# Fitting a minibinder to a MerR family regulator from Kyrpidia

Let's begin with the surface our binder covers. It is a helical face of a MerR family transcriptional regulator from Kyrpidia, with a leucine-rich middle, arginine and lysine at one end, and a run of glutamates along the edge.

The target sequence: MQSDGLYRIGELAKAARVSRRTVDFYTRMGLVTPEERTEGNYRLYGEDALKRLLYIQELKKRKYTLEEIRNRLDAMDRQTPPSDTVHRMEKLQELMKQLETELSELRPELRQCATRLSDSFQRTTVQRALAQGLSLAQALLLFIYDSQWLNL

Our starting minibinder, 77 residues long: EDFEELFEEFKKLMEKFGDNEPGKELAEDLKEVMEKFDKLIDAMEGDPELRRRIMRIFMLILKMFAEILQIIYNANQ

Folding the sequences together gives this model.
């Protein structure tokens, strides 16, 4: 849980309260997809796989057949954002790091100018506008990460 | 320069959002911020180094919003 958010098959099965055989079956059927394999050729599953498995279990409780479940999962996959969106999300993370760096370097310069009253008002106004813009960008990025089309 | 190019690209992106498109409110809010920032930069001609740093910060904010708006637009096509 504290590591990189990846599960081995046994850990995933435990988290979803199903057997390892069930996870293996869904994987072979293409209903759940591992993110990568370890050096020992073990499957590693991400958080998306856990969410998908829990969704499958809910549909089974409602007596959906495997074919009906597959059709619903395929429909969800067609709504998955294109790879361009994933690239743009990575770009956003890099821009946020750069912005944090620039703001950190600007802060001492603003303090050095604190003795001038009119400049202090102008700096306060700019500082407020930049904080507002950054806060808005962070809120929207979190909304996109939490939105149904990125997280299901 | 780079700022003017980014500003024009951002305006083109905002034109893609109709009145009922998701992201229109964000685009309008950012337009207001851009107008206020533009006036502030003009007022800071007396400190070129500070002006340059603030312009770089604003350019980064614009780039972030452009990426966000493009993601929203693509998701709703």
């Amino acid at each position: 849980m504290q590591s990189d958010g990846l599960y081995r098959i046994g850990e995933l099965a435990k988290a979803a309260r199903v057997s390892r055989r069930t996870v293996d079956f869904y994987t072979r059927m293409g209903l759940v997809t591992p993110e990568e394999r370890t050096e020992g050729n073990y499957r590693l599953y991400g958080e998306d796989a856990l969410k998908r498995l829990l969704y499958i279990q809910e549909l089974k409780k409602r007596k959906y057949t495997l074919e009906e479940i597959r059709n619903r999962l395929d429909a969800m996959d067609r709504q998955t954002p294109p790879s361009d969106t994933v690239h743009r999300m990575e770009k956003l993370q890099e821009l946020m790091k750069q912005l944090e760096t620039e703001l950190s370097e600007l802060r001492p310069e603003l303090r050095q100018c604190a003795t001038r009253l009119s400049d202090s008002f102008q700096r306060t106004t700019v500082q407020r506008a930049l904080a507002q813009g950054l806060s808005l960008a962070q809120a929207l990025l979190l909304f996109i990460y939490d939105s149904q089309w990125l997280n299901l | 320069e780079d700022f003017e190019e980014l500003f024009e690209e951002f305006k083109k992106l905002m034109e893609k959002f109709g009145d009922n498109e998701p992201g229109k409110e964000l685009a309008e809010d950012l337009k207001e911020v851009m107008e206020k920032f533009d006036k502030l930069i003009d007022a800071m001609e007396g400190d070129p180094e500070l002006r340059r740093r603030i312009m770089r910060i604003f350019m980064l904010i614009l780039k972030m919003f452009a990426e966000i708006l493009q993601i929203i637009y693509n998701a709703n096509q």

Every structure and outcome here is a computed prediction, and none comes from an experiment.

The binder's third helix lies along this face, from target Arg88 past Leu92, Leu95 and Leu99 to Glu109, while its second helix reaches target Val126, Leu136 and Leu140. A script chooses the mutations, always in the binder, and each candidate is built on the running best and compared with it.

## Glu67 to Ile

We log Glu67 to Ile, and predicted affinity for the target worsens. On the third helix, Glu67 forms salt bridges with target Arg88 and Lys91 and rests against Leu92. With isoleucine, the model cannot place the binder reliably. The lost charge pairing is a likely cause, and we keep the starting design.

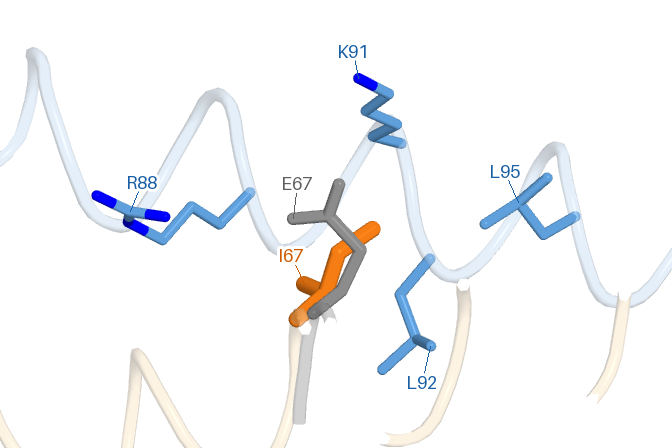
Glu67 to Ile, with the old side chain gray, the new one orange, and target Arg88, Lys91, Leu92 and Leu95 blue. Dashes in these pictures mark polar contacts in a single prediction; the text follows the consensus of the predictions, so the two can differ.

## Leu60 to Ile and Glu67 to Ile

Scoring Leu60 to Ile with Glu67 to Ile places predicted binding below the running best. Leu60, midway along the third helix, sits against target Gln98, Leu99 and Glu102. No dependable pose emerges, but the mutation at 67 does that alone, so we learn little about position 60.

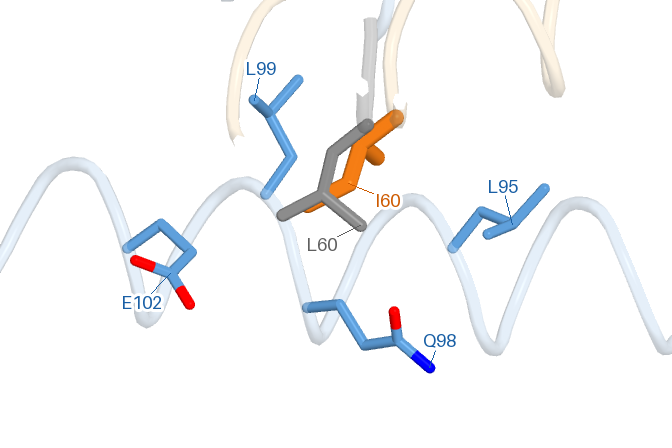
Leu60 to Ile beside target Leu95, Gln98, Leu99 and Glu102.

## Leu50 to Ile, Phe65 to Met, Glu67 to Val and Gln70 to Lys

All told, this candidate with four third-helix mutations is predicted to bind more weakly. Beforehand, Leu50 grazes target Leu106, Glu109 and Leu110, Phe65 meets target Leu136 and Ala137, and Gln70 leans on target Arg88. Afterward, the binder's placement is uncertain. Removing the glutamate while adding a lysine near that arginine looks unfavorable, though we cannot single out any mutation.

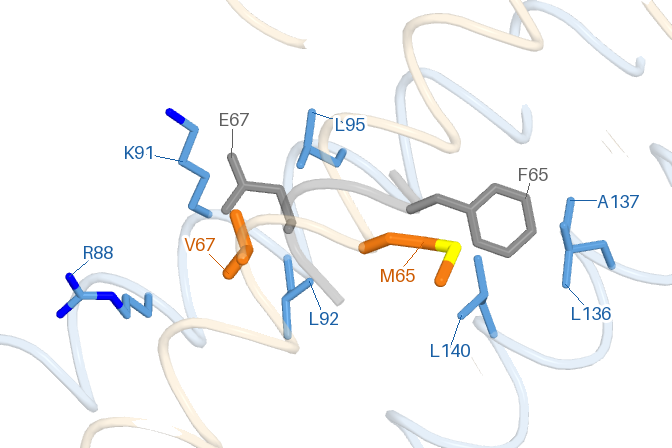
Glu67 to Val and Phe65 to Met, with target Arg88, Lys91, Leu136 and Ala137.

## Lys36 to Asp

According to the structural model, Lys36 to Asp increases binding. Neither side chain holds a steady target contact from this second-helix position, so contacts don't explain the gain. Reversing the charge may suit target Arg128, but that is an inference. We carry Asp36 forward.

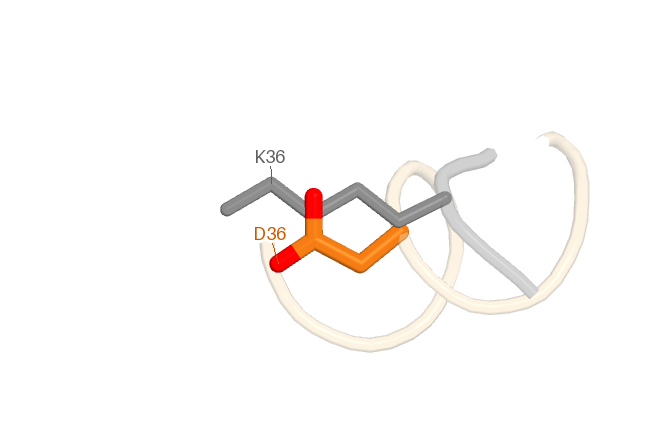
Lys36 to Asp, with no target residue near enough to draw.

## Ala43 to His, Arg56 to Lys, Phe65 to Met and Ile71 to Thr

The model says these four mutations together weaken the interface. Three keep their target partners: His43 still brushes Gln122, Lys56 preserves the salt bridge to Glu102, and Met65 meets Leu140, as phenylalanine does in the running best.

Late in the third helix, Ile71 lies against target Arg88 and Ile144, whereas the smaller, polar threonine only skims the arginine. That lost packing is one plausible cause, although contacts also shift elsewhere.

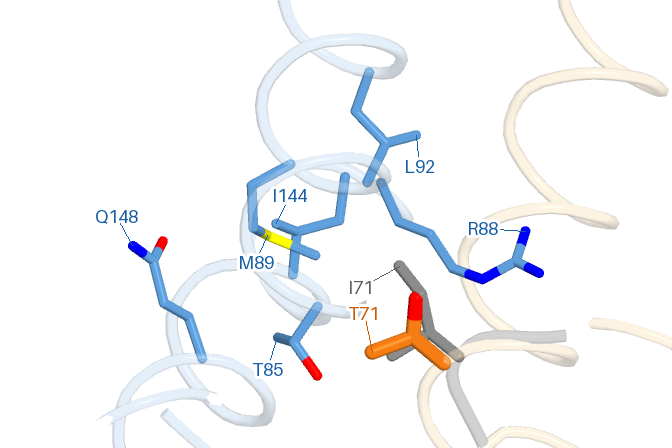
Ile71 to Thr among target Thr85, Arg88, Met89 and Ile144.

## Ala43 to Ser and Met64 to Tyr

The computed verdict on Ala43 to Ser with Met64 to Tyr is greatly reduced binding. Ala43 hardly reaches target Gln122, but Met64, on the third helix, nestles among target Leu92, Leu95, Met96 and Ala137. The candidate finds no convincing pose. A rigid ring with a hydroxyl probably fits this hydrophobic pocket poorly, though the serine may contribute.

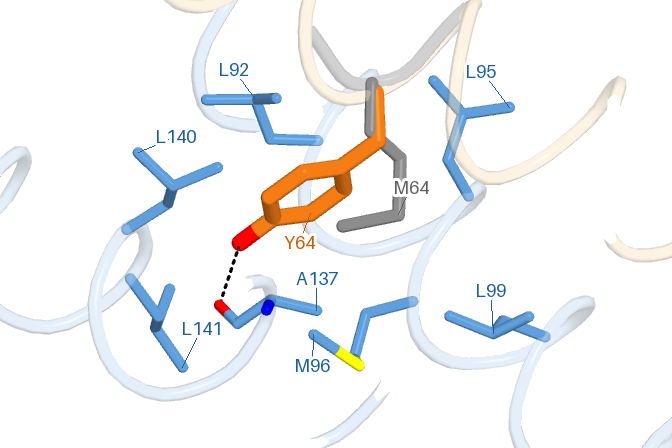
Met64 to Tyr among target Leu92, Leu95, Met96 and Ala137.

## Glu67 to Arg

We log Glu67 to Arg, and predicted affinity falls sharply. A positive side chain replaces the partner of target Arg88 and Lys91, and the modelled complex becomes unreliable. Isoleucine removes the attraction, and arginine presumably adds repulsion. Both results suggest a preference for negative charge here.

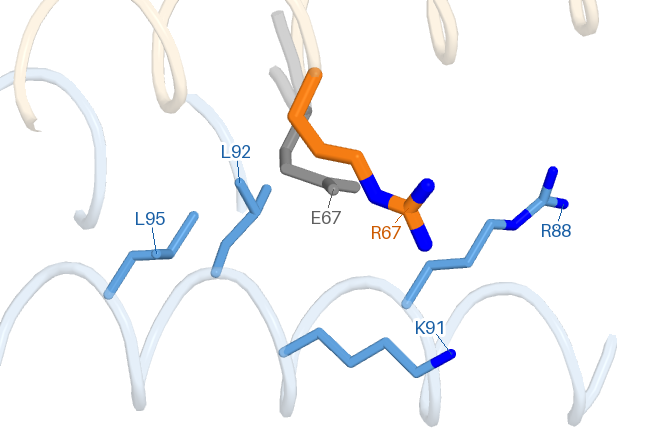
Glu67 to Arg beside target Arg88, Lys91, Leu92 and Leu95.

## Pro22 to Glu, Ala43 to Ile, Ile68 to Val and Ile72 to Val

Scoring this set places its predicted binding above the running best. At opposite ends of the second helix, Glu22 gains a contact with target Phe143, and Ile43 settles against target Gln122 and Thr125.

On the third helix, Val68 keeps target Leu92, Leu140 and Ile144 and adds Phe143. Val72 exchanges a faint touch on target Ile144 for packing against Phe143 and Trp149. Smaller side chains may let these aromatic rings come closer, but the credit belongs to the set, and all four go forward.

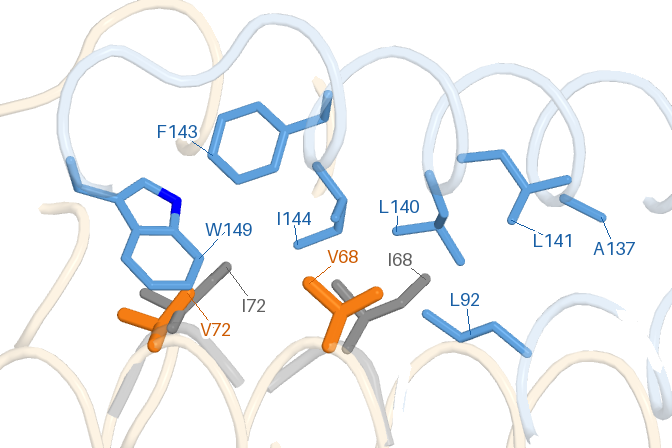
Ile68 to Val and Ile72 to Val, with target Leu92, Leu140, Phe143, Ile144 and Trp149.

## Val33 to Asn and Val68 to Tyr

All told, Val33 to Asn with Val68 to Tyr is expected to bind more weakly. On the second helix, polar Asn33 keeps target Gln132 but gives up Leu136. Tyr68 keeps target Leu140 and Phe143 but loses Leu92 and Ile144, so a bigger side chain need not touch more. Binder Leu50 and Ile71 also lose hydrophobic contacts. Either mutation could be responsible.

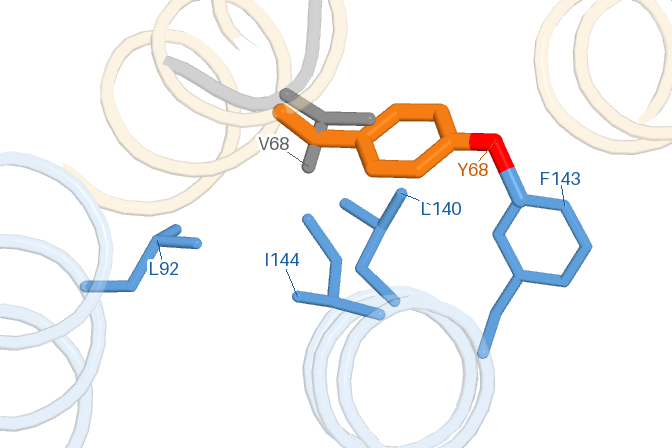
Val68 to Tyr among target Leu92, Leu140, Phe143 and Ile144.

## Asn74 to His

According to the structural model, Asn74 to His leaves binding essentially unaffected. Near the end of the third helix, Asn74 makes a hydrogen bond to target Asp84, while histidine finds no lasting partner. This peripheral bond seems to be worth little, perhaps because water competes for it. We keep Asn74.

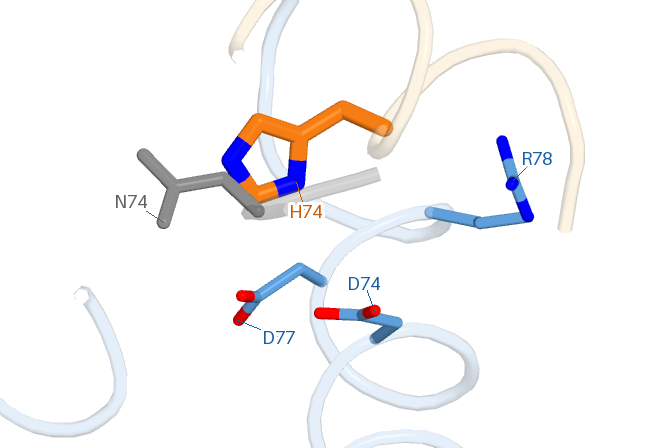
Asn74 to His, with the old binder laid onto the new pose and target Asp74, Asp77 and Arg78 drawn.

## Gln77 to Glu

The model says Gln77 to Glu leaves the interface about as strong. Neither residue engages the target steadily from the binder's tail. Elsewhere, binder Ile61 gains target Leu136, and binder Glu67 loses its bridge to target Lys91, which hints that this particular bridge is dispensable. The running best stands.

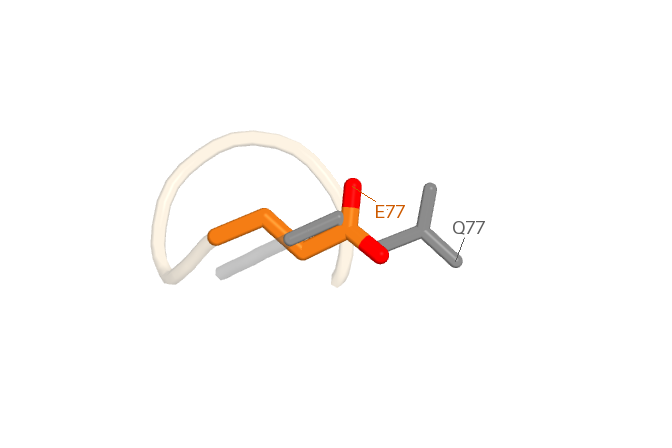
Gln77 to Glu, with no target residue within drawing range.

## Met64 to Val

The computed verdict on Met64 to Val is roughly unchanged binding. Valine retains target Leu92, Leu95 and Met96 but no longer reaches Ala137 or Leu141, and other contacts come and go. The pocket apparently tolerates a smaller hydrophobic residue. With no clear gain, Met64 stays.

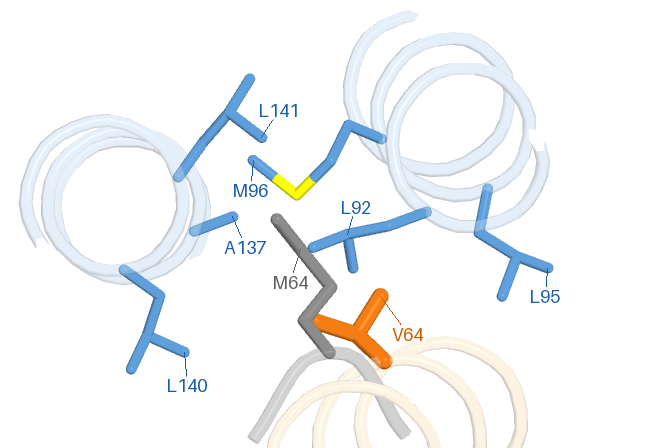
Met64 to Val among target Leu92, Leu95, Met96, Ala137 and Leu141.

## Leu30 to Glu and Lys63 to Leu

We log Leu30 to Glu with Lys63 to Leu, and predicted affinity drops a long way. On the second helix, Leu30 rests on target Leu136, which glutamate scarcely reaches. On the third, position 63 meets target Leu95 with either side chain. A charge beside a hydrophobic patch is the likelier problem, though neither mutation is tested alone.

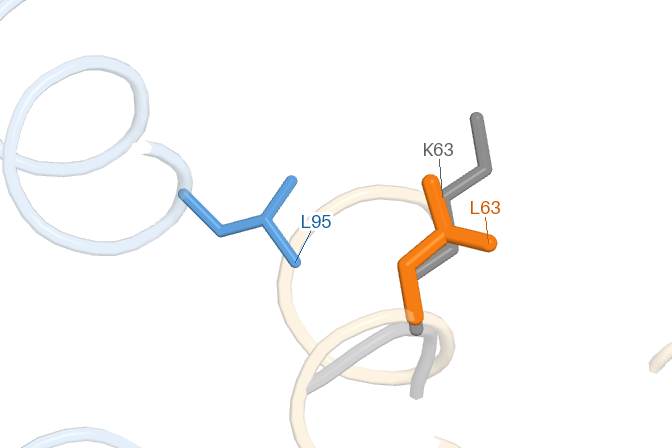
Lys63 to Leu beside target Leu95.

## Asp29 to Gln

Scoring Asp29 to Gln puts modelled binding above the running best. Aspartate only grazes target Leu136 from the second helix, while glutamine lies against it. A longer, uncharged side chain plausibly makes a better neighbor for leucine. The gain comes even as binder Glu67 loses its bridge to target Lys91, and we carry Gln29 forward.

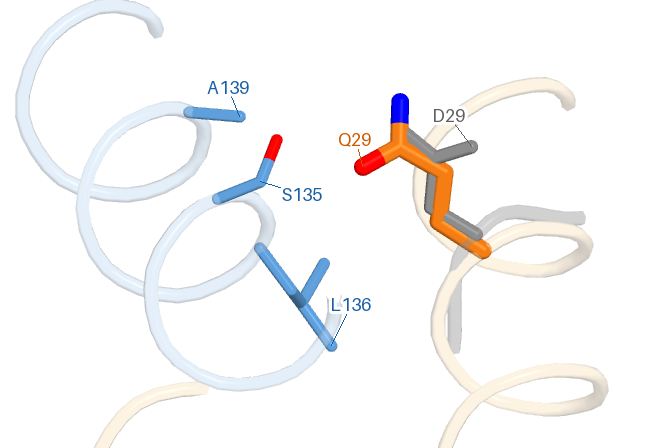
Asp29 to Gln, with the old binder laid onto the new pose, beside target Ser135, Leu136 and Ala139.

## Gln70 to Ser

All told, the Gln70 to Ser candidate is predicted to bind more weakly. Serine keeps the contact with target Arg88 and even adds a hydrogen bond to it, but binder Val72 loses target Trp149. That lost packing may outweigh the new bond, and we keep Gln70.

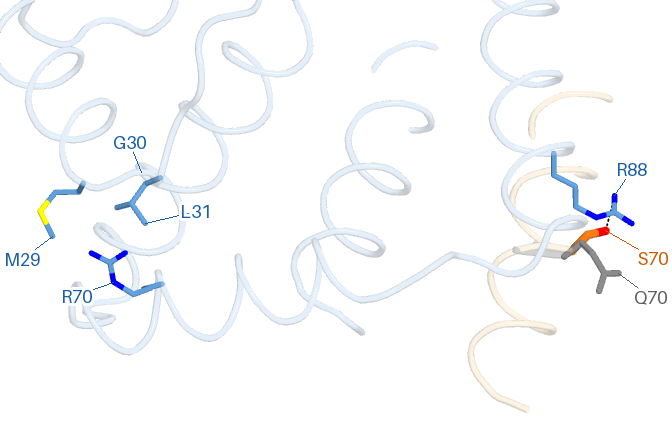
Gln70 to Ser, with target Met29, Gly30, Leu31, Arg70 and Arg88.

## Glu9 to Pro and Gly23 to Met

According to the structural model, Glu9 to Pro with Gly23 to Met increases binding. Position 9, in the first helix, has no steady target contact either way. Early in the second helix, Gly23 offers target Phe143 very little, whereas methionine lays a flexible hydrophobic chain against it. That is the likelier explanation, although we cannot separate the two mutations. Both go forward.

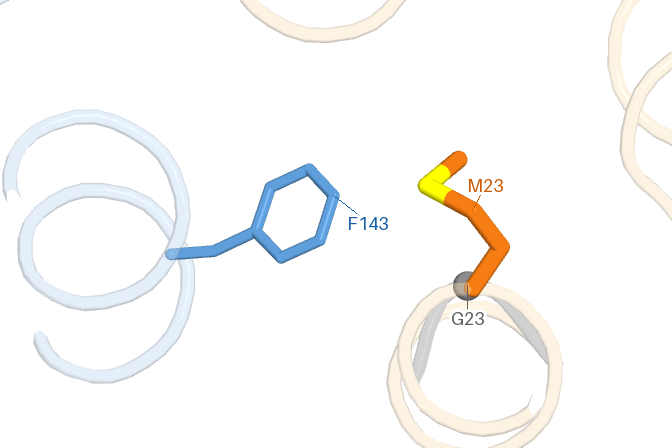
Gly23 to Met beside target Phe143.

## Val33 to Ser, Phe37 to Tyr, Leu60 to Thr and Met64 to Leu

The model says this combination greatly weakens the interface. Val33 fits against target Gln132, Gly133 and Leu136, where serine makes only glancing contact. Leu64 loses target Ala137 and Leu141, though valine loses those too without an evident penalty. Binder Gln29 and Phe65 both let go of target Leu136.

There are new hydrogen bonds, from Tyr37 to the backbone of target Ala129 and from Thr60 to target Gln98, residues their predecessors simply lean on. These apparently fail to make up for the lost packing.

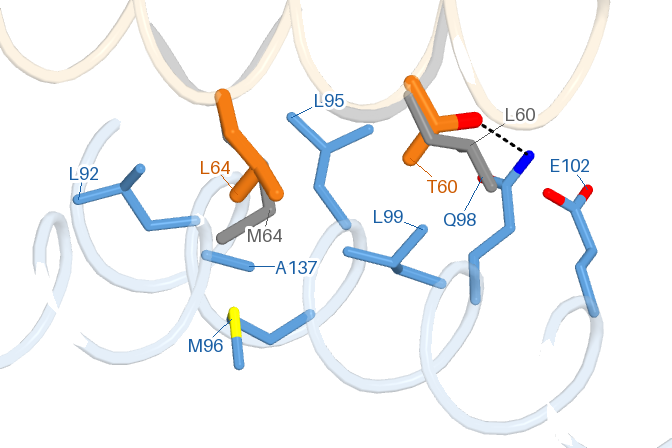
Met64 to Leu and Leu60 to Thr, with target Leu92, Leu95, Met96, Gln98 and Leu99.

## Asp47 to Ser

The computed verdict on Asp47 to Ser is essentially unchanged binding. In the loop between the second and third helices, aspartate has no steady partner, and serine just brushes target Cys113. Binder Arg53 gains a salt bridge to target Glu102 without a clear benefit, so Asp47 stays.

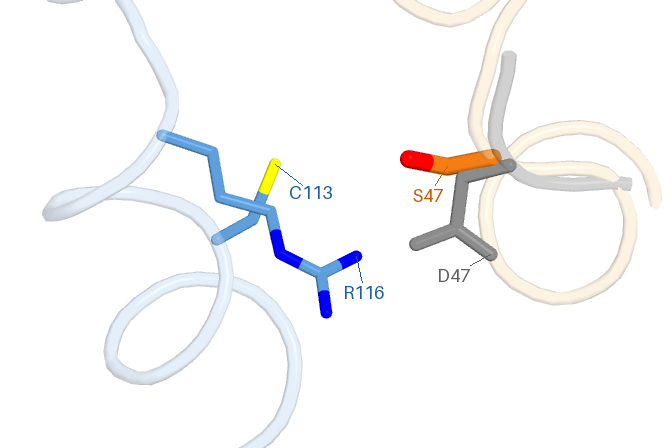
Asp47 to Ser near target Cys113 and Arg116.

## Leu40 to Val

We log Leu40 to Val, and predicted affinity holds about level. This second-helix position keeps target Val126 and trades Ala129 for Thr125, while binder Ile43, Met44 and Ile54 pick up hydrophobic contacts. Those shifts may compensate for the shorter side chain. We keep Leu40.

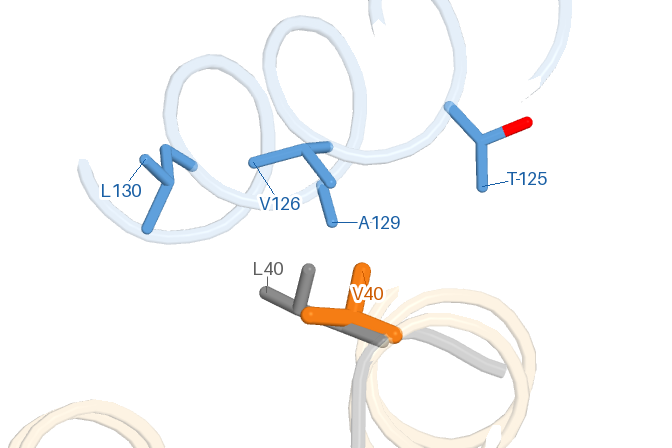
Leu40 to Val among target Thr125, Val126, Ala129 and Leu130.

## The mutations carried forward

The overall best is the candidate that adds Glu9 to Pro and Gly23 to Met. It inherits Pro22 to Glu, Asp29 to Gln, Lys36 to Asp, Ala43 to Ile, Ile68 to Val and Ile72 to Val.

Its sequence: EDFEELFEPFKKLMEKFGDNEEMKELAEQLKEVMEDFDKLIDIMEGDPELRRRIMRIFMLILKMFAEVLQIVYNANQ

Its predicted binding is far better than the starting design's, and its interface is modelled with confidence. Here binder Asp36 forms a salt bridge with target Arg128, which supports our earlier inference.

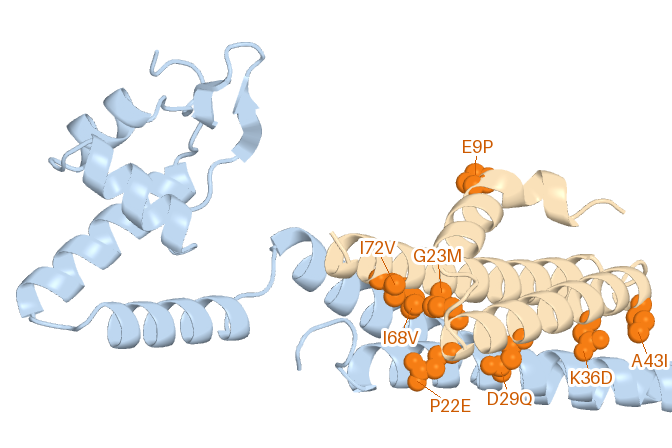
The whole final complex, with the target pale blue, the binder pale orange, and side chains that differ from the start as orange spheres.

## What this target wants from a binder

The predictions favor a hydrophobic center with complementary charges around it. Binder Ile57, Leu60, Ile61 and Met64 cover the target's leucine stripe from Leu92 to Leu106, and valine also serves at 64. At the rim, binder Glu67 pairs with target Arg88, binder Asp36 with target Arg128, and binder Arg53 and Arg56 with the target's glutamates. Of these charges, the acid at 67 has the most support.

They also favor covering target Leu136 with uncharged side chains, here Gln29, Leu30, Val33 and Phe65. Around target Phe143, the favored design has methionine at 23 and compact valines at 68 and 72, with Val72 also reaching target Trp149.

They argue against removing the negative charge at binder position 67 or shortening Gln70 to serine. With less certainty, since the mutations come in groups, they discourage tyrosine at 64 or 68, a charge at 30, and small polar residues at 33 or 71. On this surface, the predictions favor keeping hydrophobic packing over trading it for an extra hydrogen bond.